# Nanobody recognition of an Aquitalea response regulatory domain

The target is a response regulatory domain-containing protein from Aquitalea.

Target sequence: MNESKILLVEDDAVSAMLMKKRLGATATVLHCATPQEFMQTATDYDPDIILMDIELGADMTGFNLVEWYRQQHGTAQIIFISSYDTAEVLSRIYACGGNDYILKPPRLDVLETKILEALEWRVMDALQSGSK

Starting nanobody, numbered sequentially: DVQLQESGGGSVQAGGSLTLSCTASGLISSILAMGWYRQAPGKERELIATIVGRSNIIYKDSVQGRFIITRDNTGDNTKSTVTLQMNRLKPEDTAVYYCNTIYGRAGINTWGQGTRVTVSS

Computed backbone of the complex, before any changes:
Amino acid sequence: MNESKILLVEDDAVSAMLMKKRLGATATVLHCATPQEFMQTATDYDPDIILMDIELGADMTGFNLVEWYRQQHGTAQIIFISSYDTAEVLSRIYACGGNDYILKPPRLDVLETKILEALEWRVMDALQSGSK
Amino acid sequence: DVQLQESGGGSVQAGGSLTLSCTASGLISSILAMGWYRQAPGKERELIATIVGRSNIIYKDSVQGRFIITRDNTGDNTKSTVTLQMNRLKPEDTAVYYCNTIYGRAGINTWGQGTRVTVSS
Repeated sequence: MNESKILLVEDDAVSAMLMKKRLGATATVLHCATPQEFMQTATDYDPDIILMDIELGADMTGFNLVEWYRQQHGTAQIIFISSYDTAEVLSRIYACGGNDYILKPPRLDVLETKILEALEWRVMDALQSGSK
Repeated sequence: DVQLQESGGGSVQAGGSLTLSCTASGLISSILAMGWYRQAPGKERELIATIVGRSNIIYKDSVQGRFIITRDNTGDNTKSTVTLQMNRLKPEDTAVYYCNTIYGRAGINTWGQGTRVTVSS
């Protein structure tokens, strides 16, 4: 299997359906609607990229899930889906182990550019590990 | 699909220089990395130089400072060309040099036909 694997974490079903349809032509996309689904799925799925909504219901944020995932030694590139790009939000994104973000509502062309950049970083890491 | 066309190569005495060129066409906007590997007789294919994304460059340690990879960013949006300038060539650089791309979300490798470089003592 040579397809890139994307894990979408999004609690709004309409937003998730639209995103999955838009991305599914060129990648395998798995959707988790809840933090519990993410925690049960992420390690075995082993995604290349995680699209993580920061706002995942009342009790837990995407920041907490990404912190947990990194503690499990998860290596996916993480793009947050965020309503805000204030200095405080950006600081938390990178401090928890995130790699990038996209503002809501996500434009498909911007998202595709960020996914491509994330894949480039993964290629860079792989080549530097093997180049010596 | 990405298609590759290679040019350059040949024979040179030790200390000489050669230039390789590779042009990609097709789905070039999805190229993640483009560069060169080489394979000497009886050896594994090895990475020599590659450009990742717009400007990140990786060289094999033994060629750094002697080989220079560049991308032509002028002109036609339907093609992408990289050039490998190989200076102060050594007999140990004798190999078949393969242009390579990694493209698409799946990270598909595409390989050129190979270009022979021979460096004589």

All structures and binding effects here, however plausible, are computed rather than measured.

## R105L

In the R105L variant, the predicted interaction with the target is greatly strengthened. In CDR3, R105 forms a salt bridge with target E112, hydrogen-bonds to T26 and packs against T26, I115 and L119. Leucine gives up both polar links but packs against target T26, E112, I115 and L116, keeping a backbone hydrogen bond to S4. The binder's neighbouring A106 gains backbone hydrogen bonds to target S4 and T26. A compact hydrophobic side chain seems to suit this partly nonpolar site and let the loop settle. The variant becomes the template, the best design so far, on which further mutations are made.

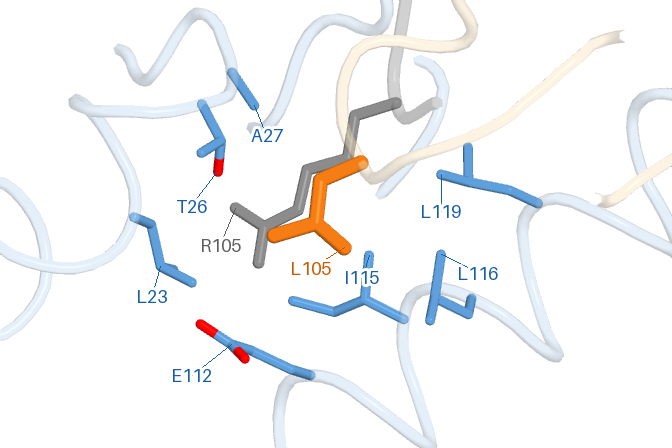
R105L near target T26, E112, I115 and L116, with the old side chain gray, the new one orange and target residues blue. Only one of the repeated predictions is pictured each time, with dashes for its possible hydrogen bonds; the description keeps to bonds found in a majority of the models.

## N56P

In the N56P variant, the binder's modelled hold on the target is weaker. Both side chains at this CDR2 position rest on target M124, so the contacts do not explain the loss. Proline may constrain the loop unfavourably. The template stays.

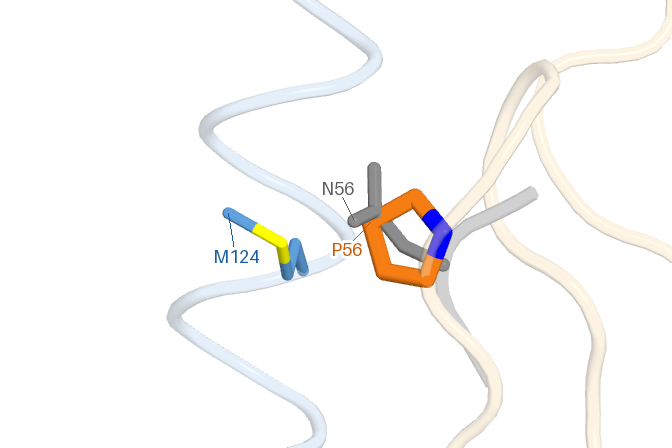
N56P beside target M124.

## L32T+T50W

As for L32T+T50W, the binder is predicted to end up binding much worse. L32 in CDR1 lies against target L116, L119 and E120, while T50 in CDR2 only grazes L127. The variant cannot be placed reliably on the target. Threonine may cover the helix poorly, or tryptophan may crowd the interface, and both are discarded.

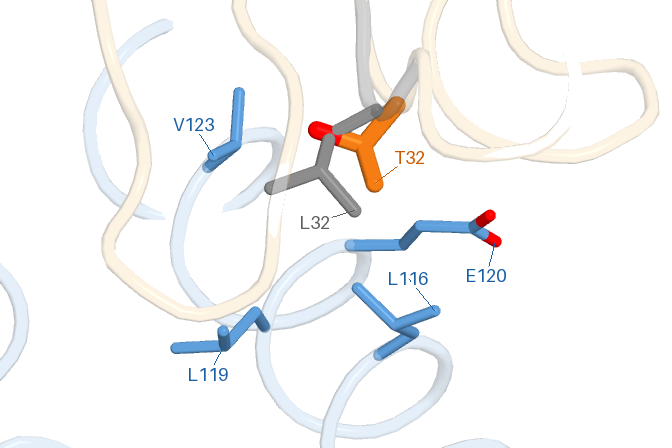
L32T near target L116, L119, E120 and V123, with the variant laid onto the earlier pose.

## S30Y+I108K

For the S30Y+I108K variant, computed binding to the target improves. S30 in CDR1 touches only target L116, whereas tyrosine packs against L116 and E120 and hydrogen-bonds to the latter. Its ring and hydroxyl plausibly match this pairing of a nonpolar and an acidic residue. Position 108 in CDR3 makes no lasting contact either way, though its contribution cannot be separated. Both mutations enter the template.

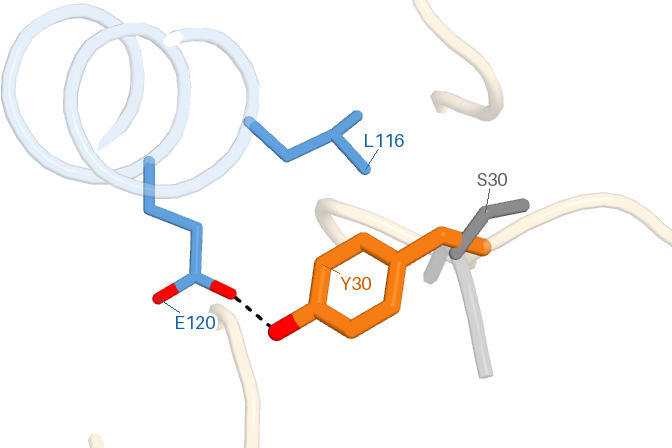
S30Y against target L116 and E120.

## S29Y+I31L

In the S29Y+I31L variant, the interaction is predicted to strengthen. Y29 reaches target L116, where serine had no stable contact, while position 31 stays unengaged. The binder's Y30 loses its packing on target E120, but wider CDR1 coverage of the exposed leucine may outweigh that. Both mutations are carried forward.

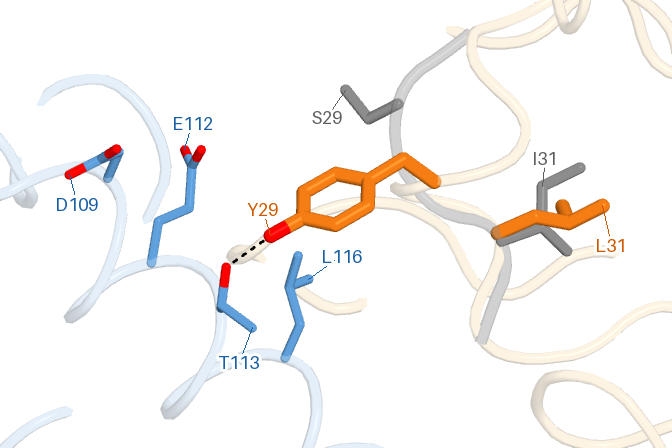
S29Y+I31L near target E112, T113 and L116, with the old binder laid onto the new pose.

## R54N+S55G

In the R54N+S55G variant, the binder's expected hold is weaker. In CDR2, R54 brushes target E120, and N54 merely brushes E120 and M124. Position 55 stays out of steady contact, and the binder's V52 gains packing on target E120. These small shifts do not account for the decline, and the template is unchanged.

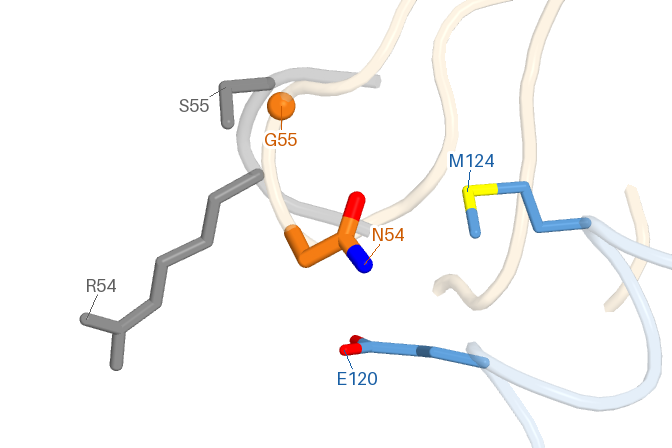
R54N+S55G near target E120 and M124, with the old binder laid onto the new pose.

## Y103Q+G107L

As for Y103Q+G107L, the binder ends up binding better in the model. G107 in CDR3 hardly meets target N2 and S4, but leucine packs along M1, N2, E3 and S4, probably giving this N-terminal stretch a surface to lie against. Position 103 has no persistent contact before or after.

Elsewhere, the binder's Y30 regains packing on target E120, and I102 leaves V123. A backbone-to-backbone hydrogen bond with target S4 passes from the binder's A106 to L105. The pair joins the template.

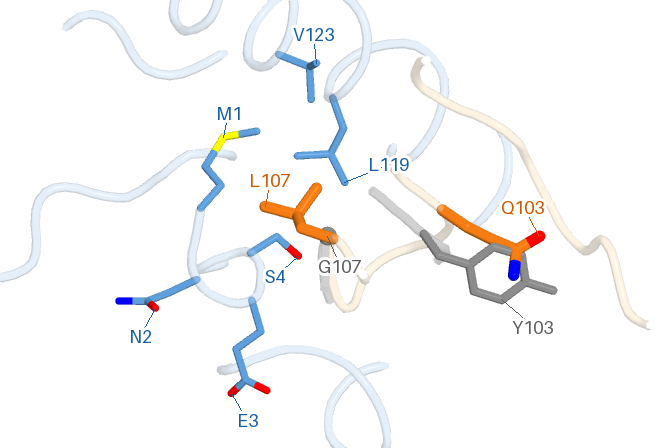
Y103Q+G107L, shown with target M1, N2, E3 and S4.

## I58W+L105V

For the I58W+L105V variant, predicted binding deteriorates sharply. I58 in CDR2 spans target M124, L127 and Q128, whereas tryptophan touches only L127. V105 loses target E112 and one backbone hydrogen bond to S4, and the binder's Y29 comes away from E112 and L116. Tryptophan may be too bulky, valine too short, or both. Neither is kept.

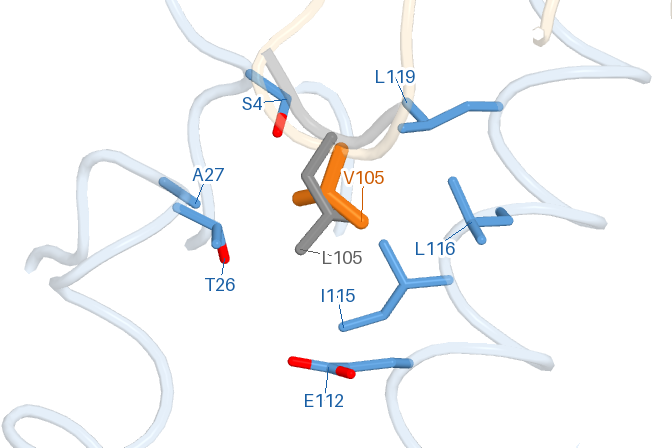
L105V among target S4, T26, E112, I115 and L116.

## L31I+R54N+S55G+N109D

In the L31I+R54N+S55G+N109D variant, the modelled interaction is strengthened. R54 has no steady contact in this template, but N54 packs against target E120 and W121 and makes a backbone hydrogen bond to E120. In CDR3, N109 only skims target M1, whereas D109 hydrogen-bonds to its backbone, and the binder's I102 now packs on M1 too. Positions 31 and 55 remain unengaged, and Y29 loses packing on target E112.

R54N+S55G was unfavourable earlier, so either its effect depends on context or the accompanying mutations outweigh it. All four are adopted, restoring the original I31.

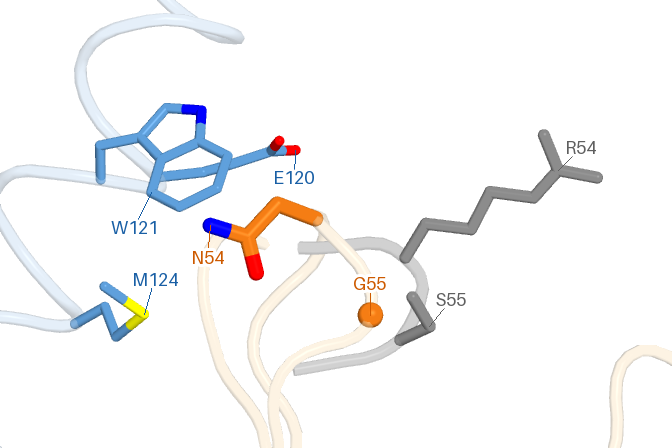
R54N+S55G near target E120, W121 and M124, with the old binder laid onto the new pose.

## Y30D+G104Y

In the Y30D+G104Y variant, the binder's computed hold is far weaker, and no dependable binding arrangement emerges. Aspartate removes the ring that covers target L116 and E120 and could repel the glutamate. In CDR3, G104 lies just within reach of target L116 and may have no room for tyrosine. Either could be responsible, and the template stands.

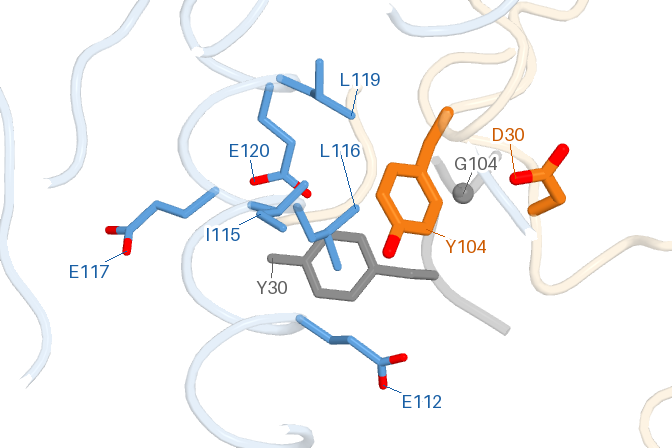
Y30D+G104Y by target E112, L116, E117 and E120.

## Y30R+A106S

As for Y30R+A106S, the binder is expected to bind much worse. R30 still touches target L116 and forms a salt bridge with E120, replacing tyrosine's packing and hydrogen bond there. S106 pairs its backbone with target E3 instead of T26. The binder's Y29 loses its hydrogen bond to target E112 and its packing on L116, and N54 stops packing on E120. One salt bridge apparently cannot offset this wider loosening, whichever mutation causes it. Both are dropped.

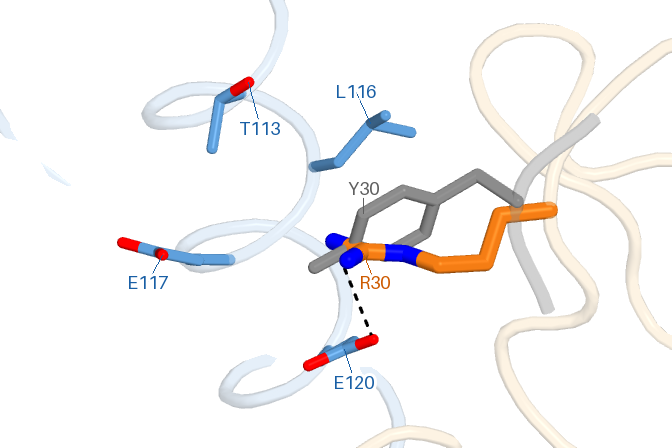
Y30R near target L116, E117 and E120.

## L32K

For the L32K variant, predicted binding deteriorates severely. L32 nestles among target L116, L119, E120 and V123, and with lysine the binder finds no reliable placement. Burying a charge in this largely hydrophobic patch is probably costly, even with a glutamate nearby. This single mutation supports a need for nonpolar packing here, consistent with L32T+T50W. The template keeps leucine.

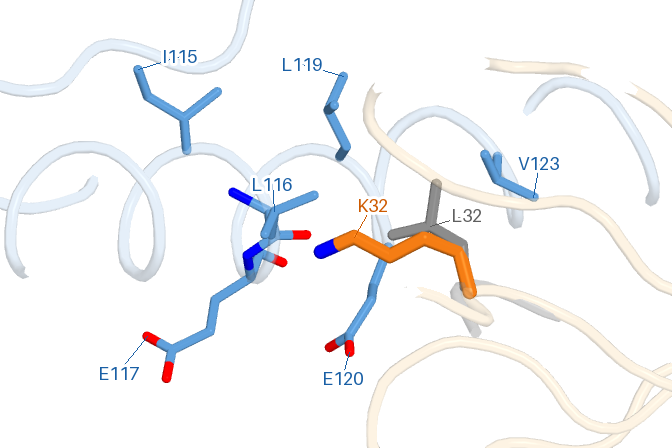
L32K among target L116, L119, E120 and V123, with the variant laid onto the earlier pose.

## I58N+I102S

In the I58N+I102S variant, the modelled interaction is greatly weakened, leaving the binder's position uncertain. I58 covers target M124, L127 and Q128, and I102 in CDR3 contacts M1 and L127. Making both polar likely strips hydrophobic cover from L127, although their separate costs are unknown. The template retains both isoleucines.

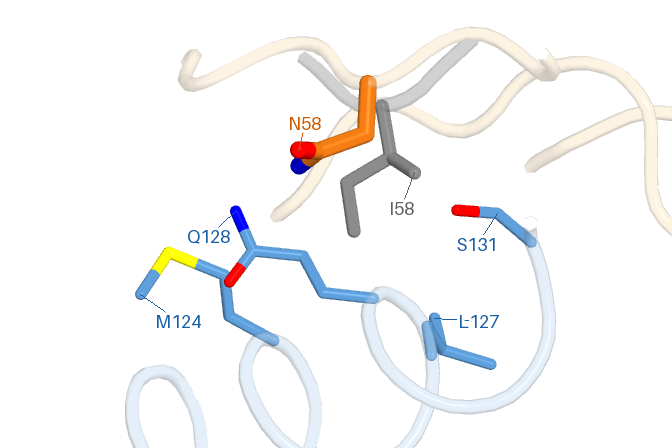
I58N near target M124, L127 and Q128, with the variant laid onto the earlier pose.

## N54R+I58K

In the N54R+I58K variant, the binder's predicted hold is much weaker. R54 keeps none of asparagine's contacts with target E120 and W121, and K58 touches L127 and Q128 but loses M124. The binder's V52 takes over target V123 from L32, while I102 and D109 both release target M1. The loosening thus extends well beyond CDR2 and cannot be assigned to either mutation alone. The template is unchanged.

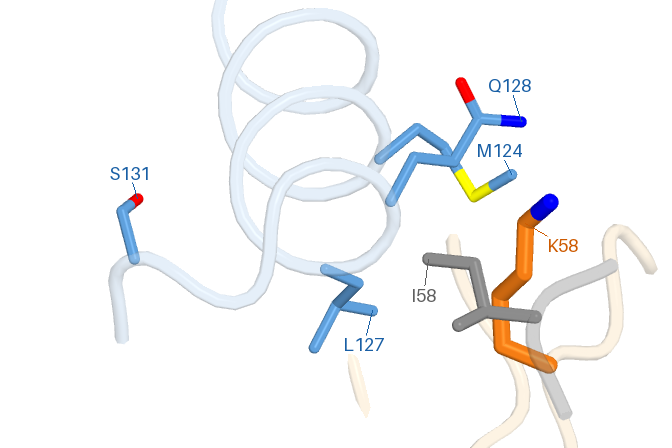
I58K near target M124, L127 and Q128.

## I58V+D109L

As for I58V+D109L, the binder is predicted to bind about as well as before. V58 keeps target L127 and Q128 but loses M124, and L109 packs on target M1 in place of aspartate's hydrogen bond. The binder's T50 gains packing on target L127 and D61 a backbone hydrogen bond with S131, while N54 loses W121.

Tryptophan and lysine at position 58 also lose target M124, so that contact alone is unlikely to explain those variants. Valine may be tolerated because it stays compact and nonpolar. With no clear gain, the template remains.

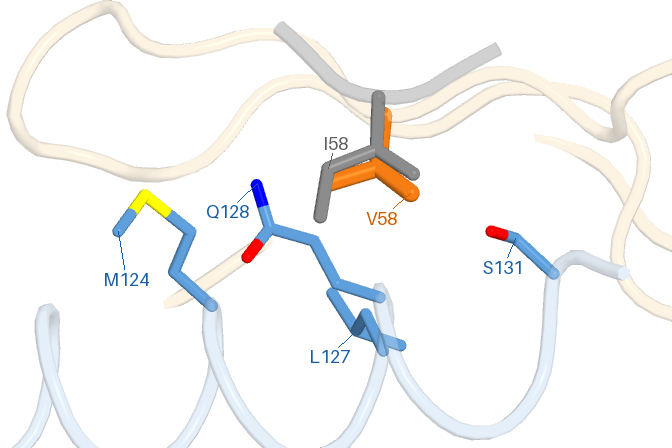
I58V near target M124, L127, Q128 and S131.

## What the target asks of a binder

The best design is the template established by L31I+R54N+S55G+N109D. It differs from the start by S29Y+S30Y+R54N+S55G+Y103Q+R105L+G107L+I108K+N109D and is predicted to bind far better, with a confidently modelled interface.

Final sequence: DVQLQESGGGSVQAGGSLTLSCTASGLIYYILAMGWYRQAPGKERELIATIVGNGNIIYKDSVQGRFIITRDNTGDNTKSTVTLQMNRLKPEDTAVYYCNTIQGLALKDTWGQGTRVTVSS

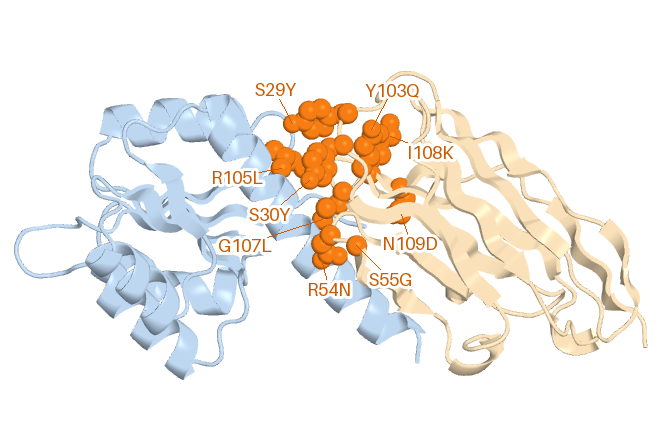
The final complex, with the target pale blue, the binder pale orange and side chains that differ from the start as orange spheres.

The predictions favor hydrophobic coverage of the target's C-terminal helix, edged with hydrogen bonds. The clearest preferences are for leucine at binder position 105, against target I115 and L116, and at 32, against L116, L119 and V123. Evidence from combined mutations supports tyrosines at 29 and 30, which cover target L116 and hydrogen-bond to E112 and E120. It also supports compact aliphatic residues at 58 and 102, around target L127.

At the target's N-terminus, the models favor the binder's L107 and either aspartate or leucine at 109, with the CDR3 backbone hydrogen-bonding to target S4 and T26. The binder's N54 fits against target E120 and W121, though only in some contexts.

The predictions argue against lysine at binder position 32 and proline at 56. Less directly, they disfavor charge at 30, bulky or polar residues at 58, and added bulk at 50 or 104. Although the target helix carries several glutamates, the modelled salt bridges appear to be worth less than close packing.